A binder for this site on an Archaeoglobi archaeon peptidase had to satisfy several kinds of chemistry at once: a helix bearing both charged and aliphatic side chains, an exposed strand edge, partly hydrophobic loops, and a cluster of histidines beside a glutamate.

Target sequence: MLTLEIFYESFSEEILNSLKSSLEATYPLRVVFSENLIPPENARDAERNQYDAGILLRILERKRTKDFALWVVDSDIFITGMNFVFGVANYREAILSLYRLPSLEMISKEAIHEVGHLFGLDHCQNSCVMRFSNTFAEAMMKPKELCPECRKLLEELLKEI

Starting nanobody: QVQLQESGGGLVQAGGSLRLSCAVSGSDFIIYFMDWYRQAPGKQRELVASLSNSGIWEYADSVKGRFTITRDNAKNTVYLQMNSLKPEDTAVYYCHAEAFPPASPGLVYDYWGQGTQVTVSS

This is the structural model for those sequences.
């Protein structure tokens, strides 16, 4: 059983338990809560009042001790070339910003999206939680679920793990 | 696809200098980090120097004050100036990039060069 560590900028039992439930229902994972982790000043762009998610990914890579890590931050984030992002992922680490996500449902959708990348799913063109969202409206309108094609692909990817 | 090509390795006497170059080619990617790693025989690959798109630097303790990473964004090339070289700097040096396609922001990929040998003789 693969393990995902959640690191958090602020502890919220409601949010963290909702993430654990949603991720464990969607993926063959055990979710554990690791530790409080504050985004450092050297990752903040003062003019944007946002944190550079690429730098946050590098920090999380060094902190991860299990198969995957998700860092849930309260602060707004960006990546070069974008005004903001809801999250970012690489091979084993993902960042999720709560800043622009006002509900547990939106938070869960974006978490499922980012963790899907950790399992090797790319962005999907169907009505699917893996659909890329570039605006709040797009993120709100996409479903919480993997489409049948992404579900089948996940099953294939899991056979190789 | 991003491709990385290192150059500038070779044999040098202790106390000498070398400059490594890493040219980045490919389309439709935004390079976020450019790094140099090295691997000596029988050792794990280790980070030597890193430079973010926003100018954040990082160096391994063993090379601070001797090595300098720089980037020419117009040429998509990163350099590693290595001064005061020591025999323990002998290794294969790898260029590494973290990058993402603009069409899929938020999904970062790792790219590696083939490596270039640096040998420092006593």
């Amino acid at each position: 059983m693969l393990t995902l560590e959640i690191f958090y900028e602020s502890f919220s039992e409601e949010i963290l338990n909702s993430l654990k439930s949603s991720l464990e229902a969607t993926y063959p994972l055990r979710v554990v809560f690791s530790e409080n982790l504050i985004p450092p000043e050297n990752a903040r762009d003062a003019e944007r009042n946002q944190y550079d998610a690429g730098i946050l990914l590098r920090i999380l890579e060094r902190k991860r001790t299990k198969d995957f890590a998700l860092w849930v931050v309260d602060s707004d984030i960006f990546i070069t070339g974008m005004n903001f992002v809801f999250g970012v992922a690489n091979y084993r680490e993902a960042i999720l910003s709560l800043y622009r996500l006002p509900s547990l449902e939106m938070i869960s959708k974006e978490a499922i999206h980012e963790v899907g990348h950790l399992f090797g799913l790319d962005h999907c063109q169907n009505s699917c939680v893996m659909r890329f969202s570039n605006t709040f409206a797009e993120a709100m309108m996409k479903p919480k679920e993997l489409c049948p094609e992404c579900r089948k692909l996940l099953e294939e990817l899991l056979k190789e793990i | 696809q991003v491709q990385l090509q290192e150059s500038g390795g070779g044999l040098v006497q202790a106390g000498g200098s070398l400059r490594l170059s890493c040219a980045v080619s490919g389309s439709d990617f935004i390079i976020y980090f450019m790094d140099w790693y090295r691997q000596a025989p029988g050792k794990q690959r280790e980070l030597v120097a890193s430079l973010s798109n926003s100018g954040i630097w990082e160096y391994a303790d063993s090379v601070k004050g001797r090595f300098t990473i720089t980037r020419d964004n117009a040429k998509n090339t990163v350099y590693l100036q290595m001064n005061s070289l020591k025999p323990e700097d002998t290794a294969v040096y790898y260029c590494h990039a973290e990058a993402f396609p603009p069409a899929s922001p938020g999904l970062v990929y790792d790219y590696w060069g083939q490596g270039t040998q640096v040998t420092v003789s006593s």

Numbering is sequential along each chain rather than by an antibody scheme. All structures and effects were computed, and none was measured experimentally. At the start, the binder's CDR1 lay against target Asp52, Ile55, Ile79 and Thr80, its acidic residues paired with target Arg58 and Arg62, and its CDR3 backbone hydrogen-bonded to target Ala89.

Round 1 tried the binder swap p.Leu107Gln, at a CDR3 leucine that rested on target His117. It was predicted to weaken binding. The variant could not be placed reliably, so a lost nonpolar contact was only a possible explanation.

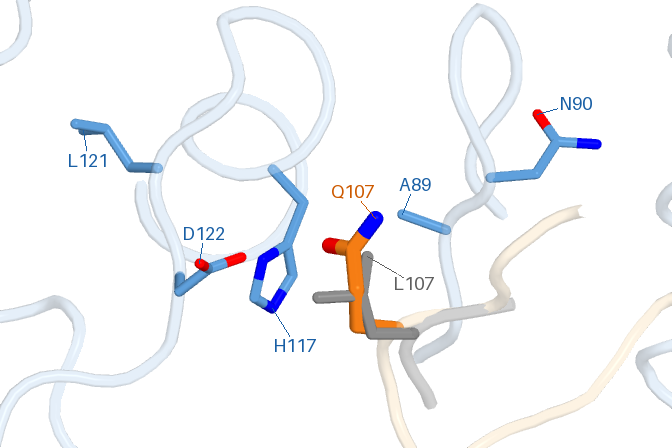
The p.Leu107Gln swap near target Ala89 and His117, with the old side chain gray, the new one orange and target residues blue. The close-ups each come from a single predicted structure, whose polar contacts are dashed; a bond that most other predictions lack is treated as absent in the text.

Round 2 made p.Asp110Trp in CDR3, where the aspartate had no lasting target contact. This was expected to enhance affinity and became the running best. The indole lay against target Asn90 and Tyr91, probably covering surface that the short, charged side chain had left open.

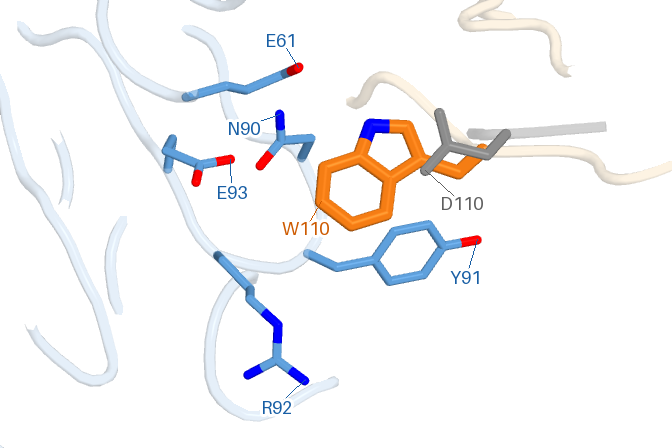
The p.Asp110Trp swap beside target Glu61, Asn90 and Tyr91.

In round 3, p.Trp57Phe altered a CDR2 residue with no regular partner on the target. Predicted binding was essentially unchanged, and tryptophan stayed. Phenylalanine found no partner either, suggesting a peripheral position, although binder Ser104 lost its hydrogen bond to target His123.

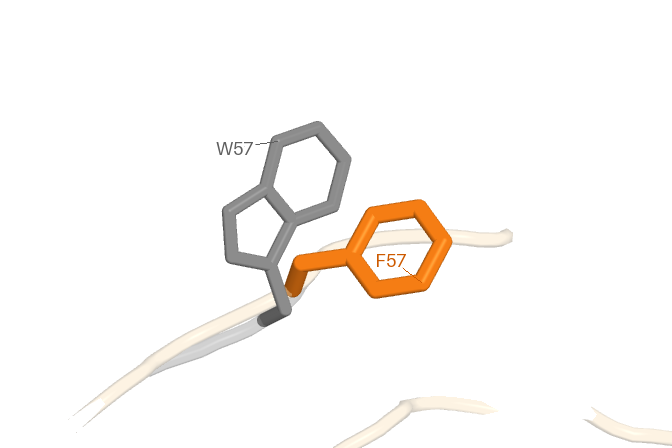
The p.Trp57Phe swap, with no target residue near enough to draw.

Round 4 combined p.Glu58Trp/p.Leu107Tyr, replacing a CDR2 glutamate salt-bridged to target Arg62 and the leucine on target His117. By the model, this variant was far less likely to bind. No dependable arrangement of the complex emerged. Either aromatic ring may have been too bulky, but their effects could not be separated.

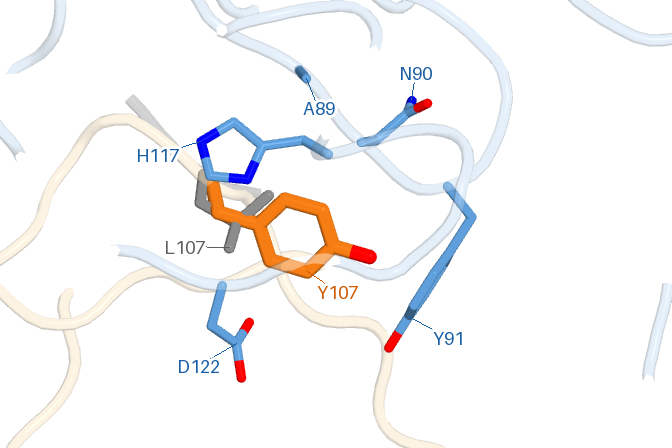
The p.Leu107Tyr swap near target Ala89, His117 and Asp122.

Round 5 introduced p.Trp110His where the indole met target Asn90 and Tyr91. Expected affinity remained about level, and tryptophan was retained. Histidine still touched Tyr91 and hydrogen-bonded to Asn90, so a polar interaction may have compensated for the smaller ring.

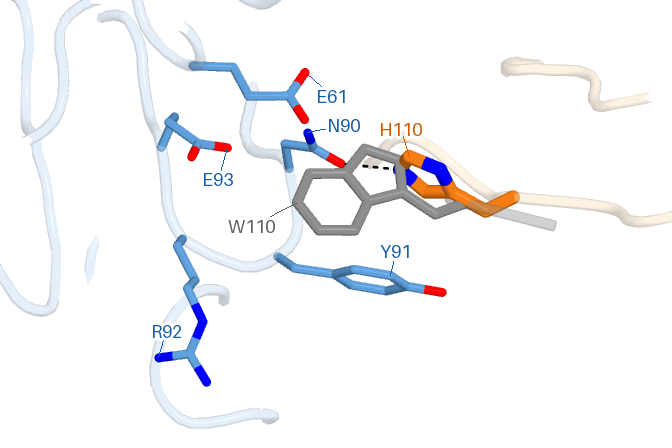
The p.Trp110His swap beside target Asn90 and Tyr91.

Round 6 paired p.Tyr32His/p.Gly106Asp. The CDR1 tyrosine had hydrogen-bonded to target Asp52 and Thr80 and touched Gly54 and Ile79, while the CDR3 glycine bonded through its backbone to target Ala89. The pair was predicted to strengthen binding and was carried forward. Binder His32 preserved the tyrosine's contacts except Gly54. Binder Asp106 kept the backbone bond, touched target Phe132 and hydrogen-bonded to target His113, His117 and His123. These additions plausibly outweighed repulsion from target Glu114 and the loss of salt bridges from binder Glu58 and Glu98, although neither swap was tested alone.

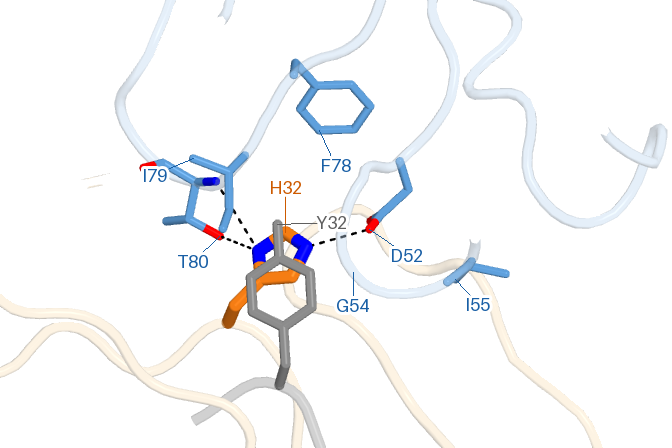
The p.Tyr32His swap among target Asp52, Ile79 and Thr80.

Round 7 tried p.Ser104Lys/p.Trp110His in CDR3. The serine had hydrogen-bonded to target His123, and the tryptophan now touched target Leu57, Glu61 and Asn90. The combination was expected to reduce affinity. Lysine lay against target His123 and Phe132 without the hydrogen bond, histidine engaged target Asn90 and Tyr91, and binder His32 lost its bonds to target Thr80. The earlier neutrality of p.Trp110His cast suspicion on lysine, but the background had since changed.

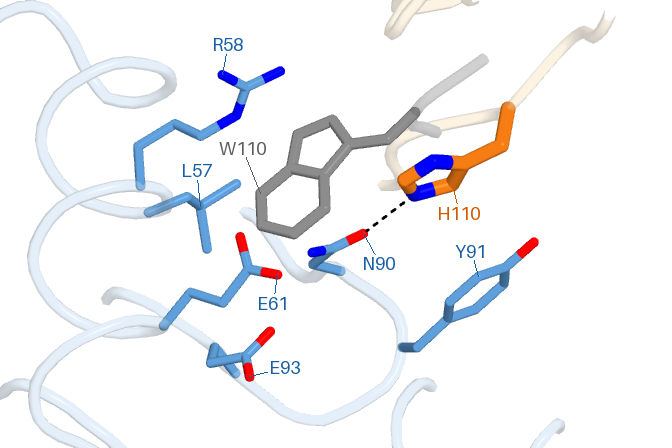
The p.Trp110His swap near target Leu57, Glu61, Asn90 and Tyr91.

In round 8, p.Pro105Met replaced the CDR3 proline nestled against target Met82 and Phe132. Binding was predicted to weaken greatly. Methionine kept only Met82, and binder His32 again lost its bonds to target Thr80. Proline's ring restricts the backbone, so it probably shaped the loop as well as supplying a compact nonpolar surface.

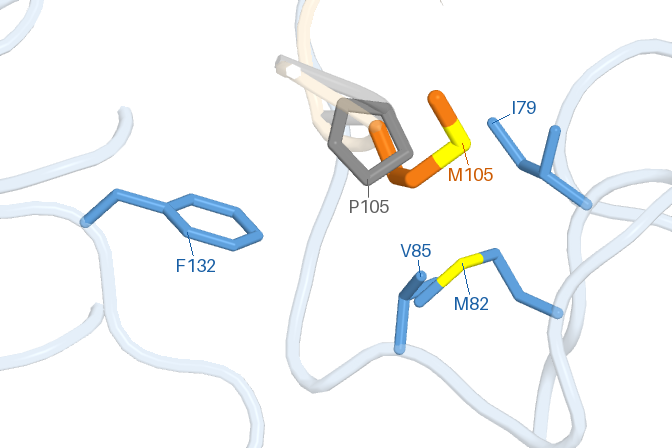
The p.Pro105Met swap beside target Met82 and Phe132.

Round 9 made p.Asp106Asn, at the carboxylate bonded to the target's histidine cluster. The model rated the variant much less likely to bind. Asparagine kept the backbone bond and hydrogen-bonded to target Glu114 and His123, but no longer to His113 or His117. Since the side chains are nearly equal in size, the cluster appeared to prefer a charged acceptor, even with Glu114 nearby.

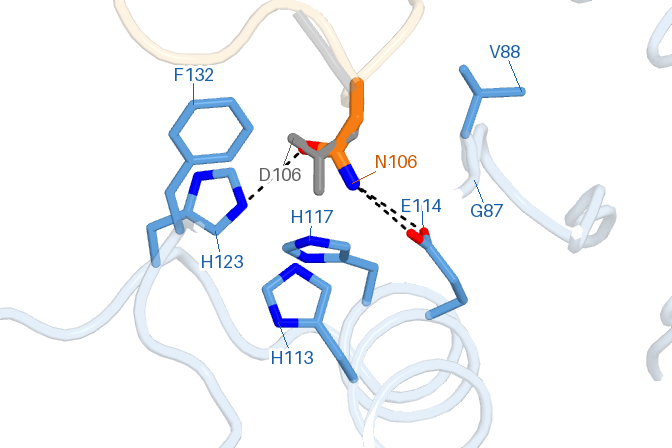
The p.Asp106Asn swap among target His113, Glu114, His117 and His123.

Round 10 turned to CDR1 with p.Phe33Leu, where the ring pressed on target Gly54, Ile55 and Arg58. The swap was expected to enhance affinity and joined the running best. Leucine touched only Ile55, while binder Glu58 gained a salt bridge to target Arg58. A smaller hydrophobic group may have given that arginine room to pair differently.

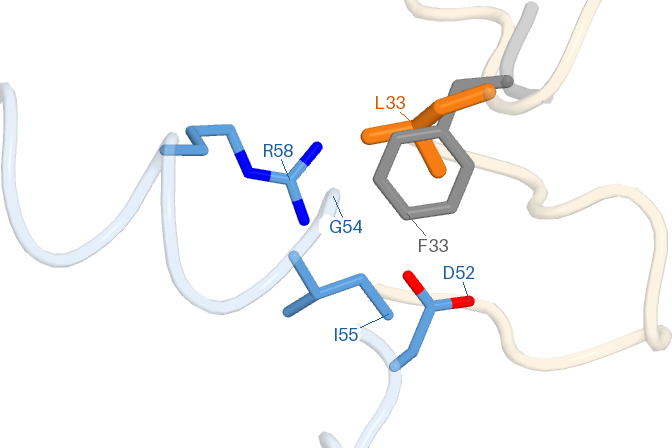
The p.Phe33Leu swap against target Gly54, Ile55 and Arg58.

In round 11, p.His32Glu changed the residue that hydrogen-bonded to target Asp52 and Thr80 and touched Ile79. The design was more likely to bind, by the model, and was kept. Glutamate held both the side chain and backbone of Thr80 but no longer bonded to Asp52, now a neighbor of like charge. Binder Ser54 gained a hydrogen bond to target Asp45, which may have helped; the local contacts did not explain the gain.

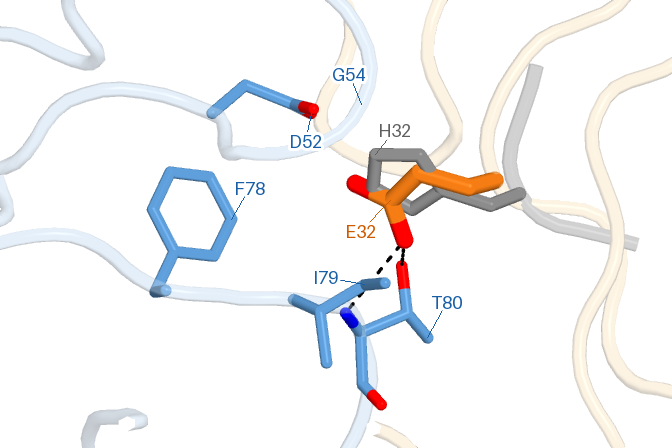
The p.His32Glu swap near target Asp52, Ile79 and Thr80.

Round 12 combined p.Leu33Asn/p.Ser50Asn, replacing the leucine on target Ile55 and a CDR2 serine hydrogen-bonded to target Arg58. Together they were expected to reduce affinity sharply. Both asparagines merely grazed the target. Losing the nonpolar contact, the hydrogen bond or both could have been responsible.

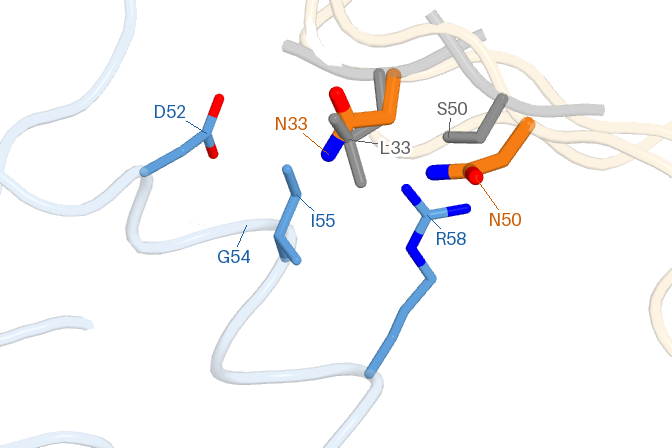
The p.Leu33Asn/p.Ser50Asn swaps near target Ile55 and Arg58.

Round 13 applied p.Leu33Phe, restoring the original ring where leucine touched target Ile55. This was predicted to weaken binding greatly. Phenylalanine regained target Gly54 and Arg58, but binder Glu32 lost its packing with target Asp52, and binder Ser54 and Ile56 parted from target Asp45. The larger ring apparently disturbed how its neighbors settled, in keeping with round 10.

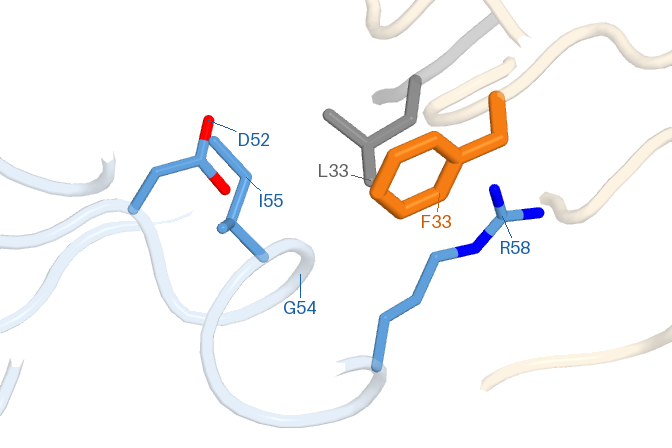
The p.Leu33Phe swap beside target Gly54, Ile55 and Arg58.

In round 14, p.Leu107Ala shortened the side chain lying on target His117. The model judged the variant less likely to bind. Alanine only brushed target Ala89, and binder Asn53 and Ser54 lost their hydrogen bonds to the target. Together with the glutamine result, this suggested that the position needed both reach and nonpolar character.

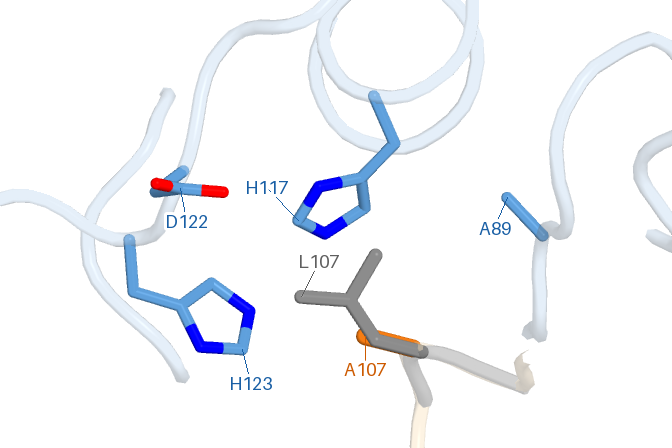
The p.Leu107Ala swap near target Ala89 and His117.

Round 15 tested p.Ile56Tyr at a CDR2 residue touching target Asp45 and Ile55. The swap was expected to reduce affinity. Tyrosine kept Ile55 but traded Asp45 for target Asn42, while binder Leu33 left Ile55 and binder Glu58 moved from target Arg58 to Arg62. Its bulk probably shifted this edge of the interface.

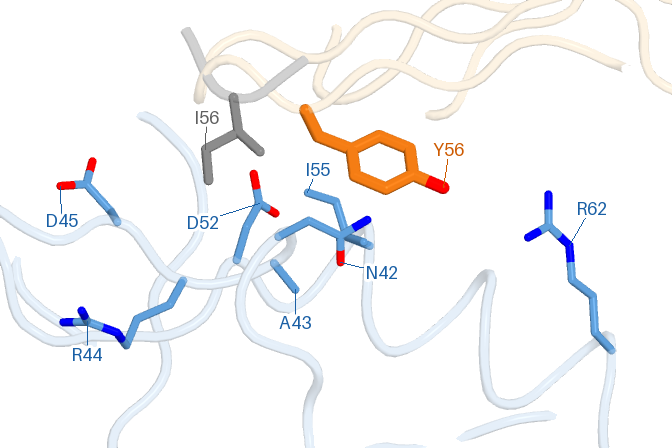
The p.Ile56Tyr swap among target Asn42, Asp45 and Ile55.

The best design overall came from round 11 and carried p.Tyr32Glu/p.Phe33Leu/p.Gly106Asp/p.Asp110Trp. By the model it was far more likely to bind than the starting nanobody, and its interface was predicted with confidence.

Final sequence: QVQLQESGGGLVQAGGSLRLSCAVSGSDFIIELMDWYRQAPGKQRELVASLSNSGIWEYADSVKGRFTITRDNAKNTVYLQMNSLKPEDTAVYYCHAEAFPPASPDLVYWYWGQGTQVTVSS

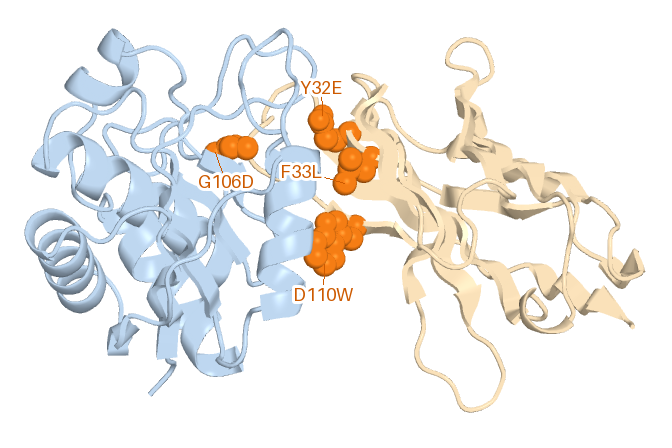
The whole final complex, with the target pale blue, the binder pale orange and the side chains changed from the start as orange spheres.

The predictions favored a CDR3 whose backbone met target Ala89 at binder positions 106 and 108, with a carboxylate at 106 facing the histidine cluster. Around it they favored proline at 105 against target Met82 and Phe132, leucine at 107 on target His117, and a ring at 110 beside target Asn90 and Tyr91, where histidine matched tryptophan when tested alone. In CDR1 they preferred glutamate at 32, bonded to target Thr80, and a medium-sized aliphatic residue at 33 on target Ile55. Binder Asp35, Ser50 and Glu58 supplied polar partners for target Arg58.

The predictions disfavored aromatic bulk at binder positions 33 and 56, methionine at 105, an amide at 106, and a polar or very short side chain at 107. Extra salt bridges were an unreliable guide, since those from binder Glu58 to target Arg62 and from binder Glu98 to target Arg58 returned in several variants predicted to bind more weakly.